# Side-chain edits in a nanobody directed at an anti-sigma factor antagonist

The target is an anti-sigma factor antagonist from Micromonosporaceae, and its sequence may cover only one domain. The site is a largely helical surface with a polar edge beside several hydrophobic side chains. The binder is a 112-residue nanobody, numbered sequentially rather than by an antibody scheme. All structures and binding changes are computational predictions, not experimental observations.

Target sequence: MDNAIRTTVADDGTVTVTVLGEIDYSRADDVAQSIRDALIDWSATLVRVDLRDASFIDSTGLGALIEGYRDVTERGGQFLVVNPTESFRRVLDVTGLAGFFGLISSSAGGAIDEARPERTSATGA

Starting binder: EVQLVESGGGLVQAGGSLRLSCVASGITSGLHLMAWYRQPPGNERDWVATILYSFTLAADSVKGRFTVSRDNAKNTLYLQMNSLEPEDTATYYCWDLDERIWGQGTLVTVSS

Initially, binder His32, Asp98 and Arg100 hydrogen-bond to the polar edge at target Ile57–Ser59. Binder Tyr37 and Thr50 bond to the backbone of target Val94 and Thr95, while the CDR2 loop covers target Leu62, Ile66, Arg70, Leu97 and Phe100. Each step modifies the incumbent, the best design so far, and is compared with it.

## Step 1: H32W+R100V

Binder His32 (CDR1) packs against and hydrogen-bonds to target Ser59, and binder Arg100 (CDR3) bonds to the backbone of target Ile57. Following H32W+R100V, the complex shows impaired predicted binding, and the incumbent stays. The pose shifts, the tryptophan only grazes target Ser59 and Thr60, and the valine makes no stable contact. The lost hydrogen bonds may be responsible, but neither edit can be singled out.

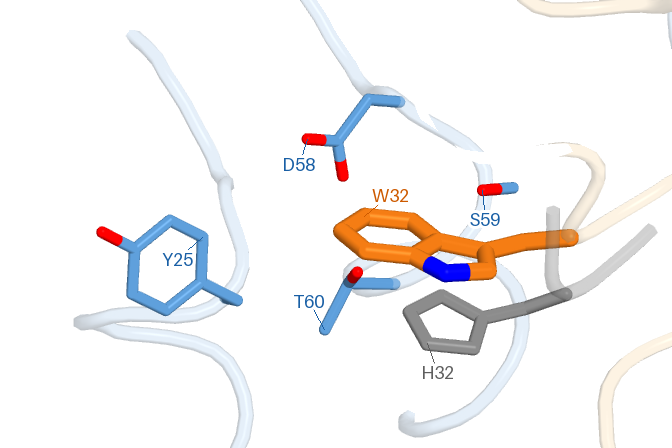
H32W near target Asp58, Ser59 and Thr60, with the old side chain gray, the new one orange and target residues blue. Each close-up shows one of several predicted models, with close polar atoms joined by dashes; the text goes by what most predictions agree on, which may be fewer bonds.

## Step 2: L33I

Binder Leu33 (CDR1) rests against target Thr95. L33I is predicted to hurt binding and is dropped. The variant cannot be placed reliably, so its contacts are unknown. Branching closer to the backbone may suit this space poorly.

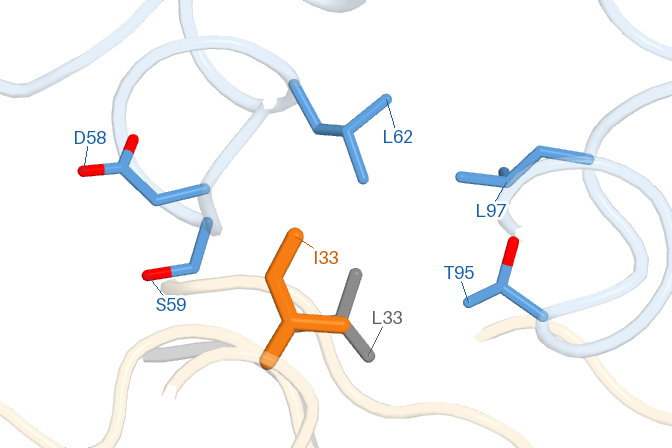
L33I laid onto the earlier pose, near target Ser59, Leu62 and Thr95.

## Step 3: D98N

Binder Asp98 (CDR3) hydrogen-bonds to the side chain and backbone of target Ser59, despite the like charge of nearby target Asp58. Once D98N is introduced, the modelled interaction weakens greatly, and the edit is discarded. No dependable pose emerges. Asparagine replaces an accepting oxygen with a donor group, and the carboxylate's bonds probably matter more than the repulsion it incurs.

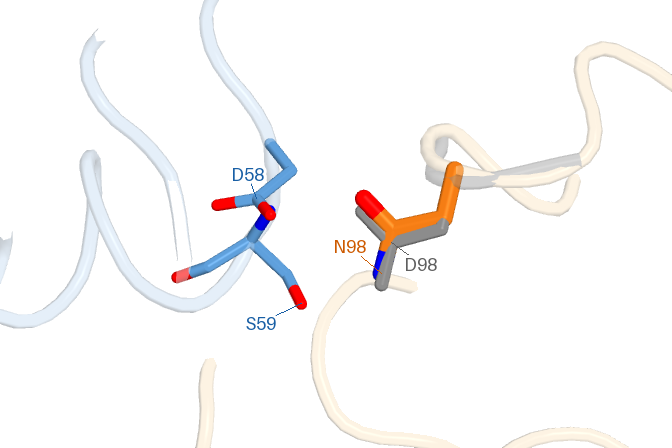
D98N laid onto the earlier pose, beside target Asp58 and Ser59.

## Step 4: L31G

Binder Leu31 (CDR1) has no lasting contact with the target. L31G is annotated as affinity-enhancing in the prediction and enters the incumbent. The glycine only brushes target Ser59, but the backbone of binder Leu33 now hydrogen-bonds to that serine. Binder His32 stops packing against it, and binder Leu52 leaves target Gly63. Glycine's flexibility may let the loop settle into the new bond.

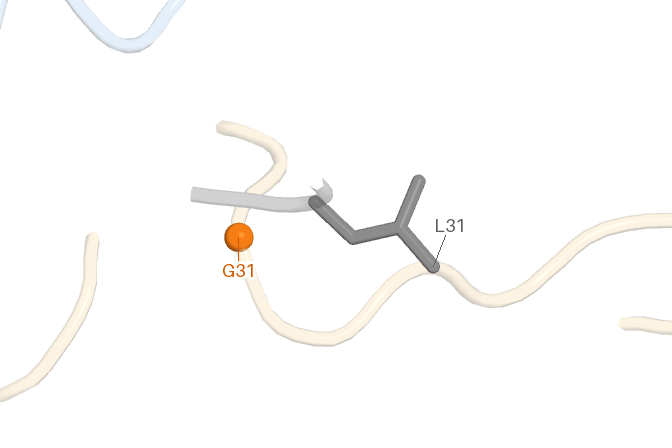
L31G, with no target residue close enough to be drawn.

## Step 5: L52Q

Binder Leu52 (CDR2) lies against target Ser59. The model estimates that L52Q leaves binding about the same, so leucine stays. In a shifted pose, the glutamine bonds to the backbone of target Ser59, apparently an even trade for the packing.

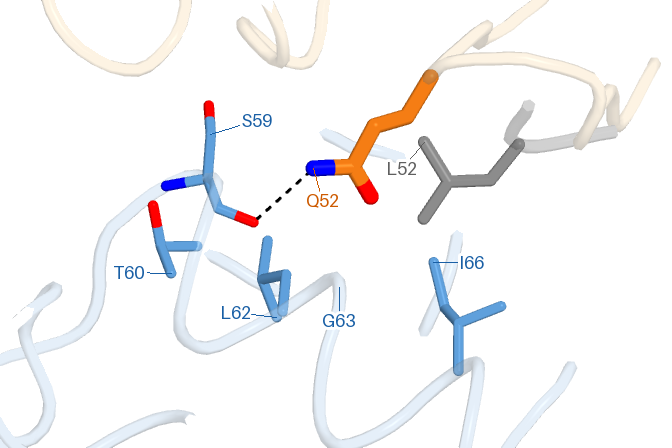
L52Q near target Ser59, Leu62, Gly63 and Ile66.

## Step 6: S54A

Binder Ser54 (CDR2) makes only glancing contact with target Arg70. Following S54A, predicted binding is essentially unchanged, and the incumbent stands. The alanine has no stable partner, the pose moves, and binder Leu52 comes away from target Ser59. The serine hydroxyl seems to contribute little.

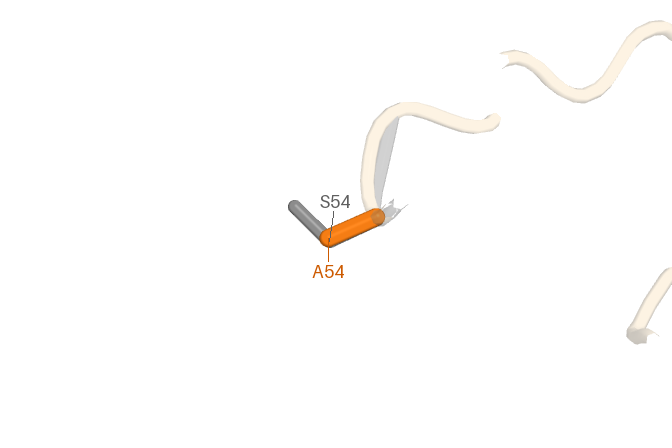
S54A with the old binder laid onto the new pose and no target residue close enough to be drawn.

## Step 7: E99T+I101W

Binder Glu99 and Ile101 (CDR3) both lack persistent target contacts. The pair E99T+I101W neither clearly helps nor hurts computed binding and is not retained. Neither replacement engages the target steadily, which probably explains the indifference.

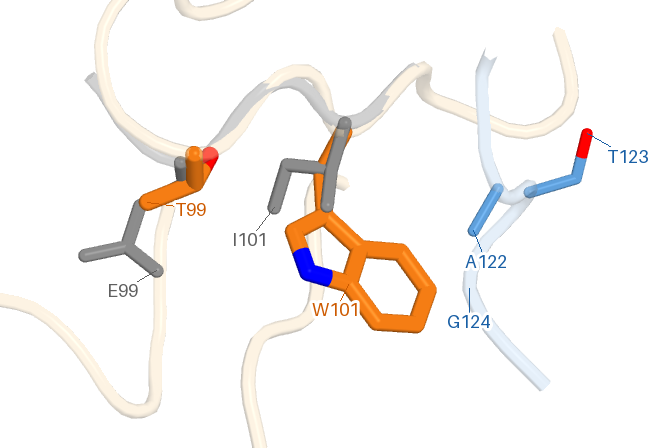
E99T+I101W with the old binder laid onto the new pose, near target Ala122, Thr123 and Gly124.

## Step 8: F55W

Binder Phe55 (CDR2) nestles against target Ile66, Arg70, Leu97 and Phe100. Once F55W is introduced, the predicted interaction weakens, so phenylalanine remains. Tryptophan keeps the hydrophobic partners but loses target Arg70, suggesting that the larger ring fits this patch less well.

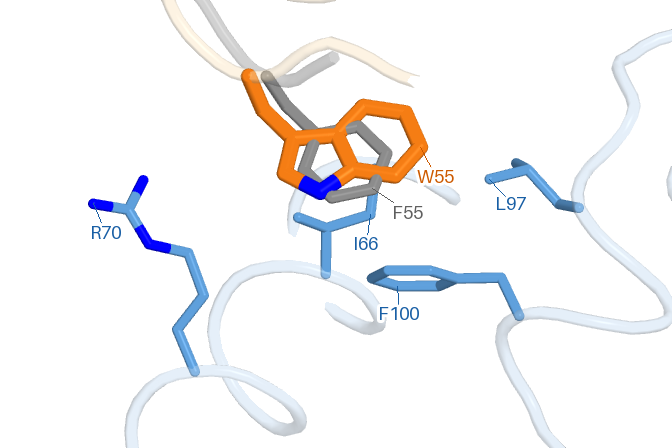
F55W against target Ile66, Arg70, Leu97 and Phe100.

## Step 9: R100L

In the incumbent, binder Arg100 only skims target Ile57 and Val91. The computed annotation for R100L is roughly affinity-neutral, and the edit is set aside. The pose shifts and the leucine finds no steady partner, so one weakly engaged residue appears to replace another.

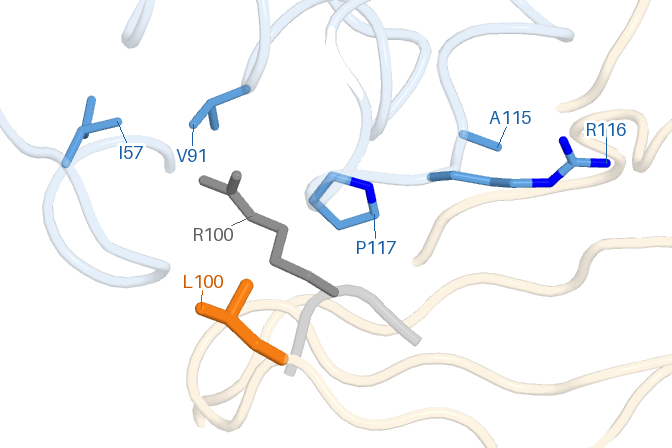
R100L near target Ile57, Val91, Arg116 and Pro117.

## Step 10: R100W

Binder Arg100 again starts from its marginal contact with target Ile57 and Val91. The model estimates that R100W boosts binding, and it is carried forward. The tryptophan packs against target Val91, Arg116 and Pro117 and hydrogen-bonds to the backbone of target Glu114. Binder Leu97 also gains target Thr95. A broad ring with a hydrogen-bond donor can plausibly hold the target's C-terminal loop where leucine cannot.

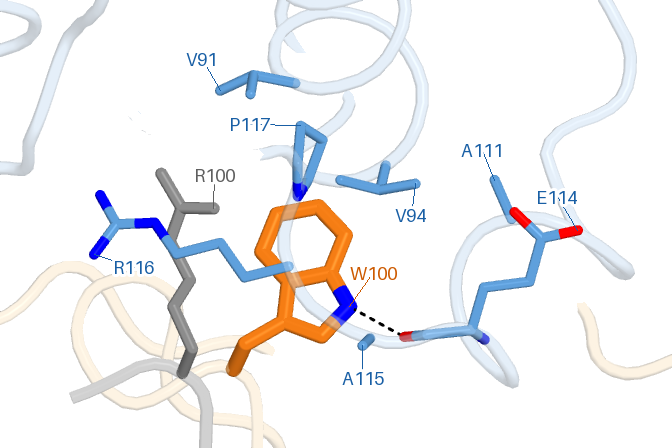
R100W among target Val91, Glu114, Arg116 and Pro117.

## Step 11: W100E

Binder Trp100 bridges target Val91 and the loop bearing target Glu114, Arg116 and Pro117. Following W100E, modelled binding is impaired, and tryptophan is kept. The pose shifts, and the glutamate touches target Thr120 instead. CDR2 gains some packing, but binder Leu97 loses target Thr95 and binder Trp102 loses target Ile112. This supports a role for the ring in holding the loop.

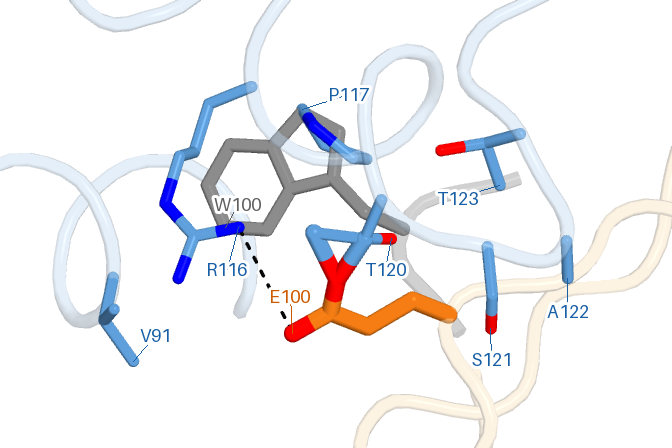
W100E near target Val91, Arg116, Pro117 and Thr120.

## Step 12: L97N

Binder Leu97 (CDR3) sits against target Val91 and Thr95. L97N hurts predicted binding and is not adopted. The asparagine retains target Thr95, bonds to target Ser59 and makes a backbone hydrogen bond to target Arg116. However, it loses target Val91, and binder Trp47 and Asp98 lose some packing. The polar gains seemingly fail to repay the lost hydrophobic contact.

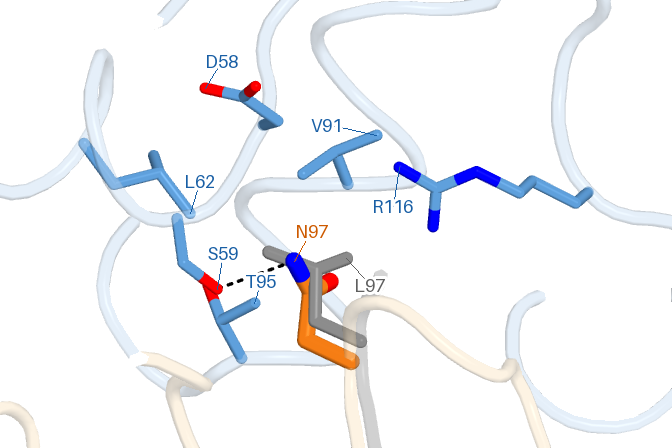
L97N near target Ser59, Val91, Thr95 and Arg116.

## Step 13: L33F

Binder Leu33 packs against target Thr95 while its backbone bonds to target Ser59. Once L33F is introduced, the computed interaction weakens, and the incumbent holds. Phenylalanine keeps both contacts and adds packing with target Ser59, Leu62 and Leu97. Yet binder Leu52 loses target Ser59, and binder Asp98 comes close to the like-charged target Asp58. The ring may disturb its neighbours.

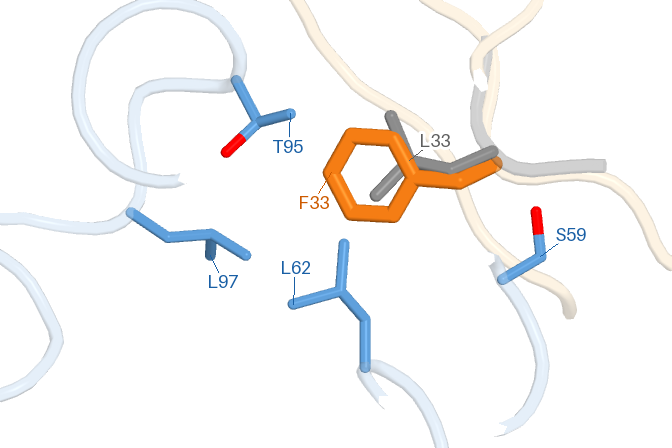
L33F among target Ser59, Leu62, Thr95 and Leu97.

## Step 14: L33H

Binder Leu33 has the same partners, target Ser59 and Thr95. L33H is annotated as strongly affinity-reducing in the model and is discarded. No trustworthy pose is available to explain this, although a polar ring may be poorly suited to such hydrophobic surroundings.

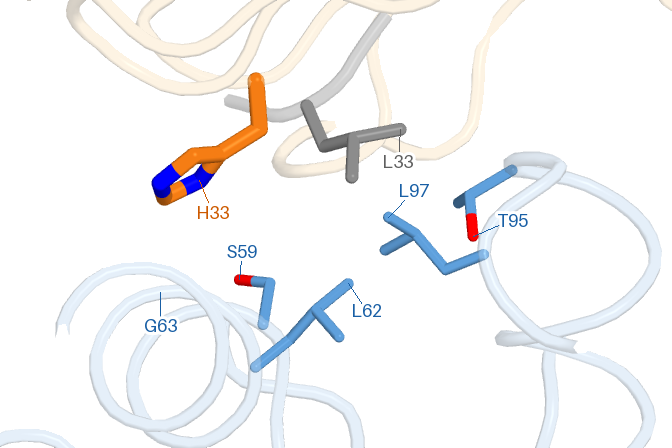
L33H near target Ser59, Leu62, Thr95 and Leu97.

## Step 15: W95F

Binder Trp95 (CDR3) covers target Val94 and Thr95. The model estimates little change in binding for W95F, and tryptophan stays. Phenylalanine keeps target Val94 but not Thr95, and binder Trp100 loses target Val91. A smaller aromatic ring appears to be enough here.

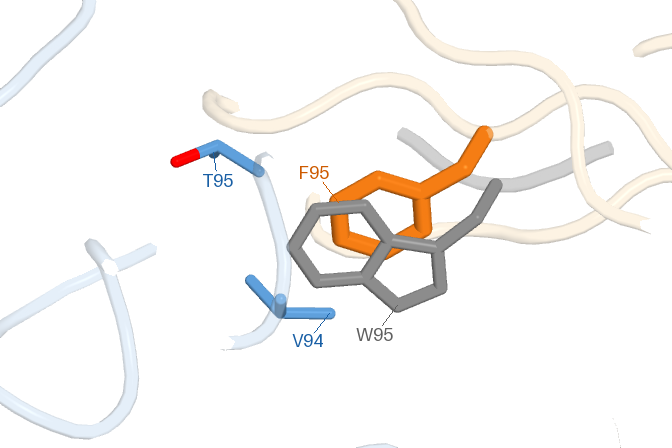
W95F beside target Val94 and Thr95.

## Step 16: S54D+L97F

Binder Ser54 has no stable contact in the incumbent, and binder Leu97 touches target Val91 and Thr95. Following S54D+L97F, the complex shows improved predicted binding, and both edits join the incumbent. The aspartate forms a salt bridge with target Arg70, which binder Phe55 now also packs against. The new phenylalanine keeps leucine's partners, extends to target Asp58, Ser59 and Leu62, and makes a backbone hydrogen bond to target Arg116.

These gains come although binder Trp100 loses target Val91 and binder Asp98 nears target Asp58. Charge pairing and fuller packing are both plausible causes, but neither edit is tested alone.

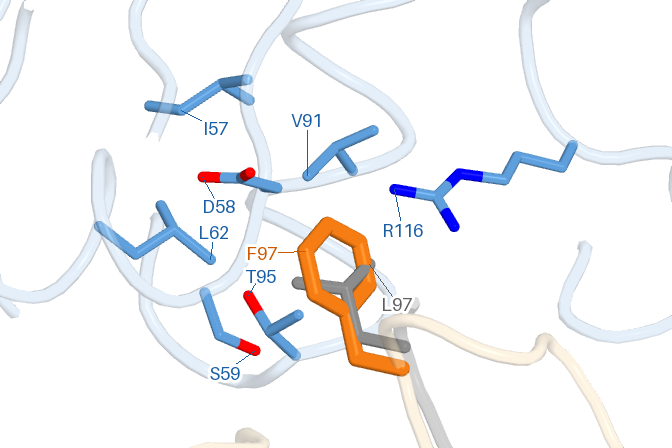
L97F among target Asp58, Ser59, Leu62, Val91, Thr95 and Arg116.

## Step 17: L33M

Binder Leu33 still contacts target Thr95 and, through its backbone, target Ser59. L33M is computed to hurt binding, so leucine remains. Methionine preserves these contacts and reaches target Leu62 and Leu97, but binder Phe97 loses its backbone bond to target Arg116. Taken together, the variants here suggest a space closely matched to leucine's shape.

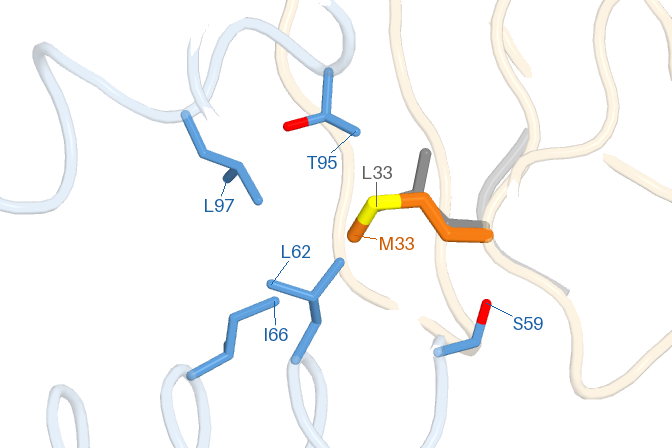
L33M near target Ser59, Leu62, Thr95 and Leu97.

## Step 18: W95M+F97N

Binder Trp95 packs against target Val94, Thr95 and Ile112, while binder Phe97 spans target Asp58, Ser59, Leu62, Val91 and Thr95 and bonds to target Arg116. Once W95M+F97N is introduced, the modelled interaction weakens, and the incumbent is retained. The methionine has no steady contact, and the asparagine barely reaches target Val94 and Thr95. The pose shifts, and binder Asp98 loses its bond to the backbone of target Ser59. Removing both rings probably hollows out the interface, though their separate effects are unresolved.

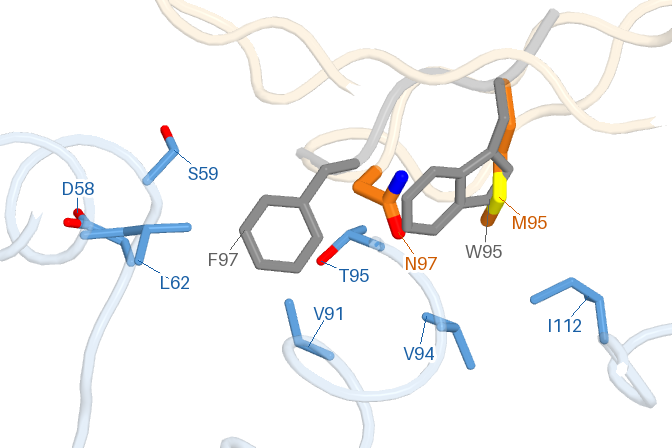
W95M+F97N near target Ser59, Leu62, Val91, Val94, Thr95 and Ile112.

## The resulting design

The best design carries L31G+S54D+L97F+R100W. It is predicted to bind far better than the starting nanobody, and its interface is modelled with confidence.

Final binder: EVQLVESGGGLVQAGGSLRLSCVASGITSGGHLMAWYRQPPGNERDWVATILYDFTLAADSVKGRFTVSRDNAKNTLYLQMNSLEPEDTATYYCWDFDEWIWGQGTLVTVSS

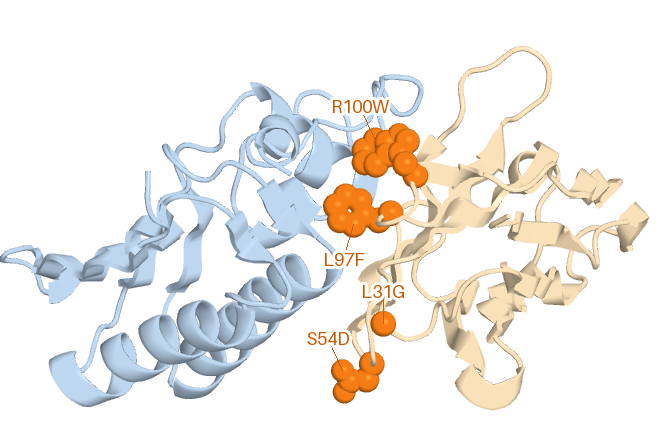
The whole final complex, with the target pale blue, the binder pale orange and side chains that differ from the start as orange spheres.

## What the predictions favor

At target Ser59, the predictions favor hydrogen bonds from binder Asp98 and the backbone of binder Leu33, with glycine at binder position 31. The hydrophobic centre around target Leu62, Val91, Val94 and Thr95 suits leucine at binder position 33, an aromatic ring at 95 and a large nonpolar residue at 97. Binder Trp100 engages the target's C-terminal loop, and binder Phe55 covers the patch at target Ile66, Leu97 and Phe100. Binder Asp54 complements target Arg70, although its benefit is seen only together with binder Phe97. Binder Tyr37 and Thr50 add bonds to the target backbone but remain untested.

The predictions argue against asparagine at binder positions 97 and 98, tryptophan at 55, glutamate in place of Trp100, and isoleucine, phenylalanine, histidine or methionine at 33. Extra contacts alone do not ensure stronger predicted binding, especially when neighbouring residues lose theirs.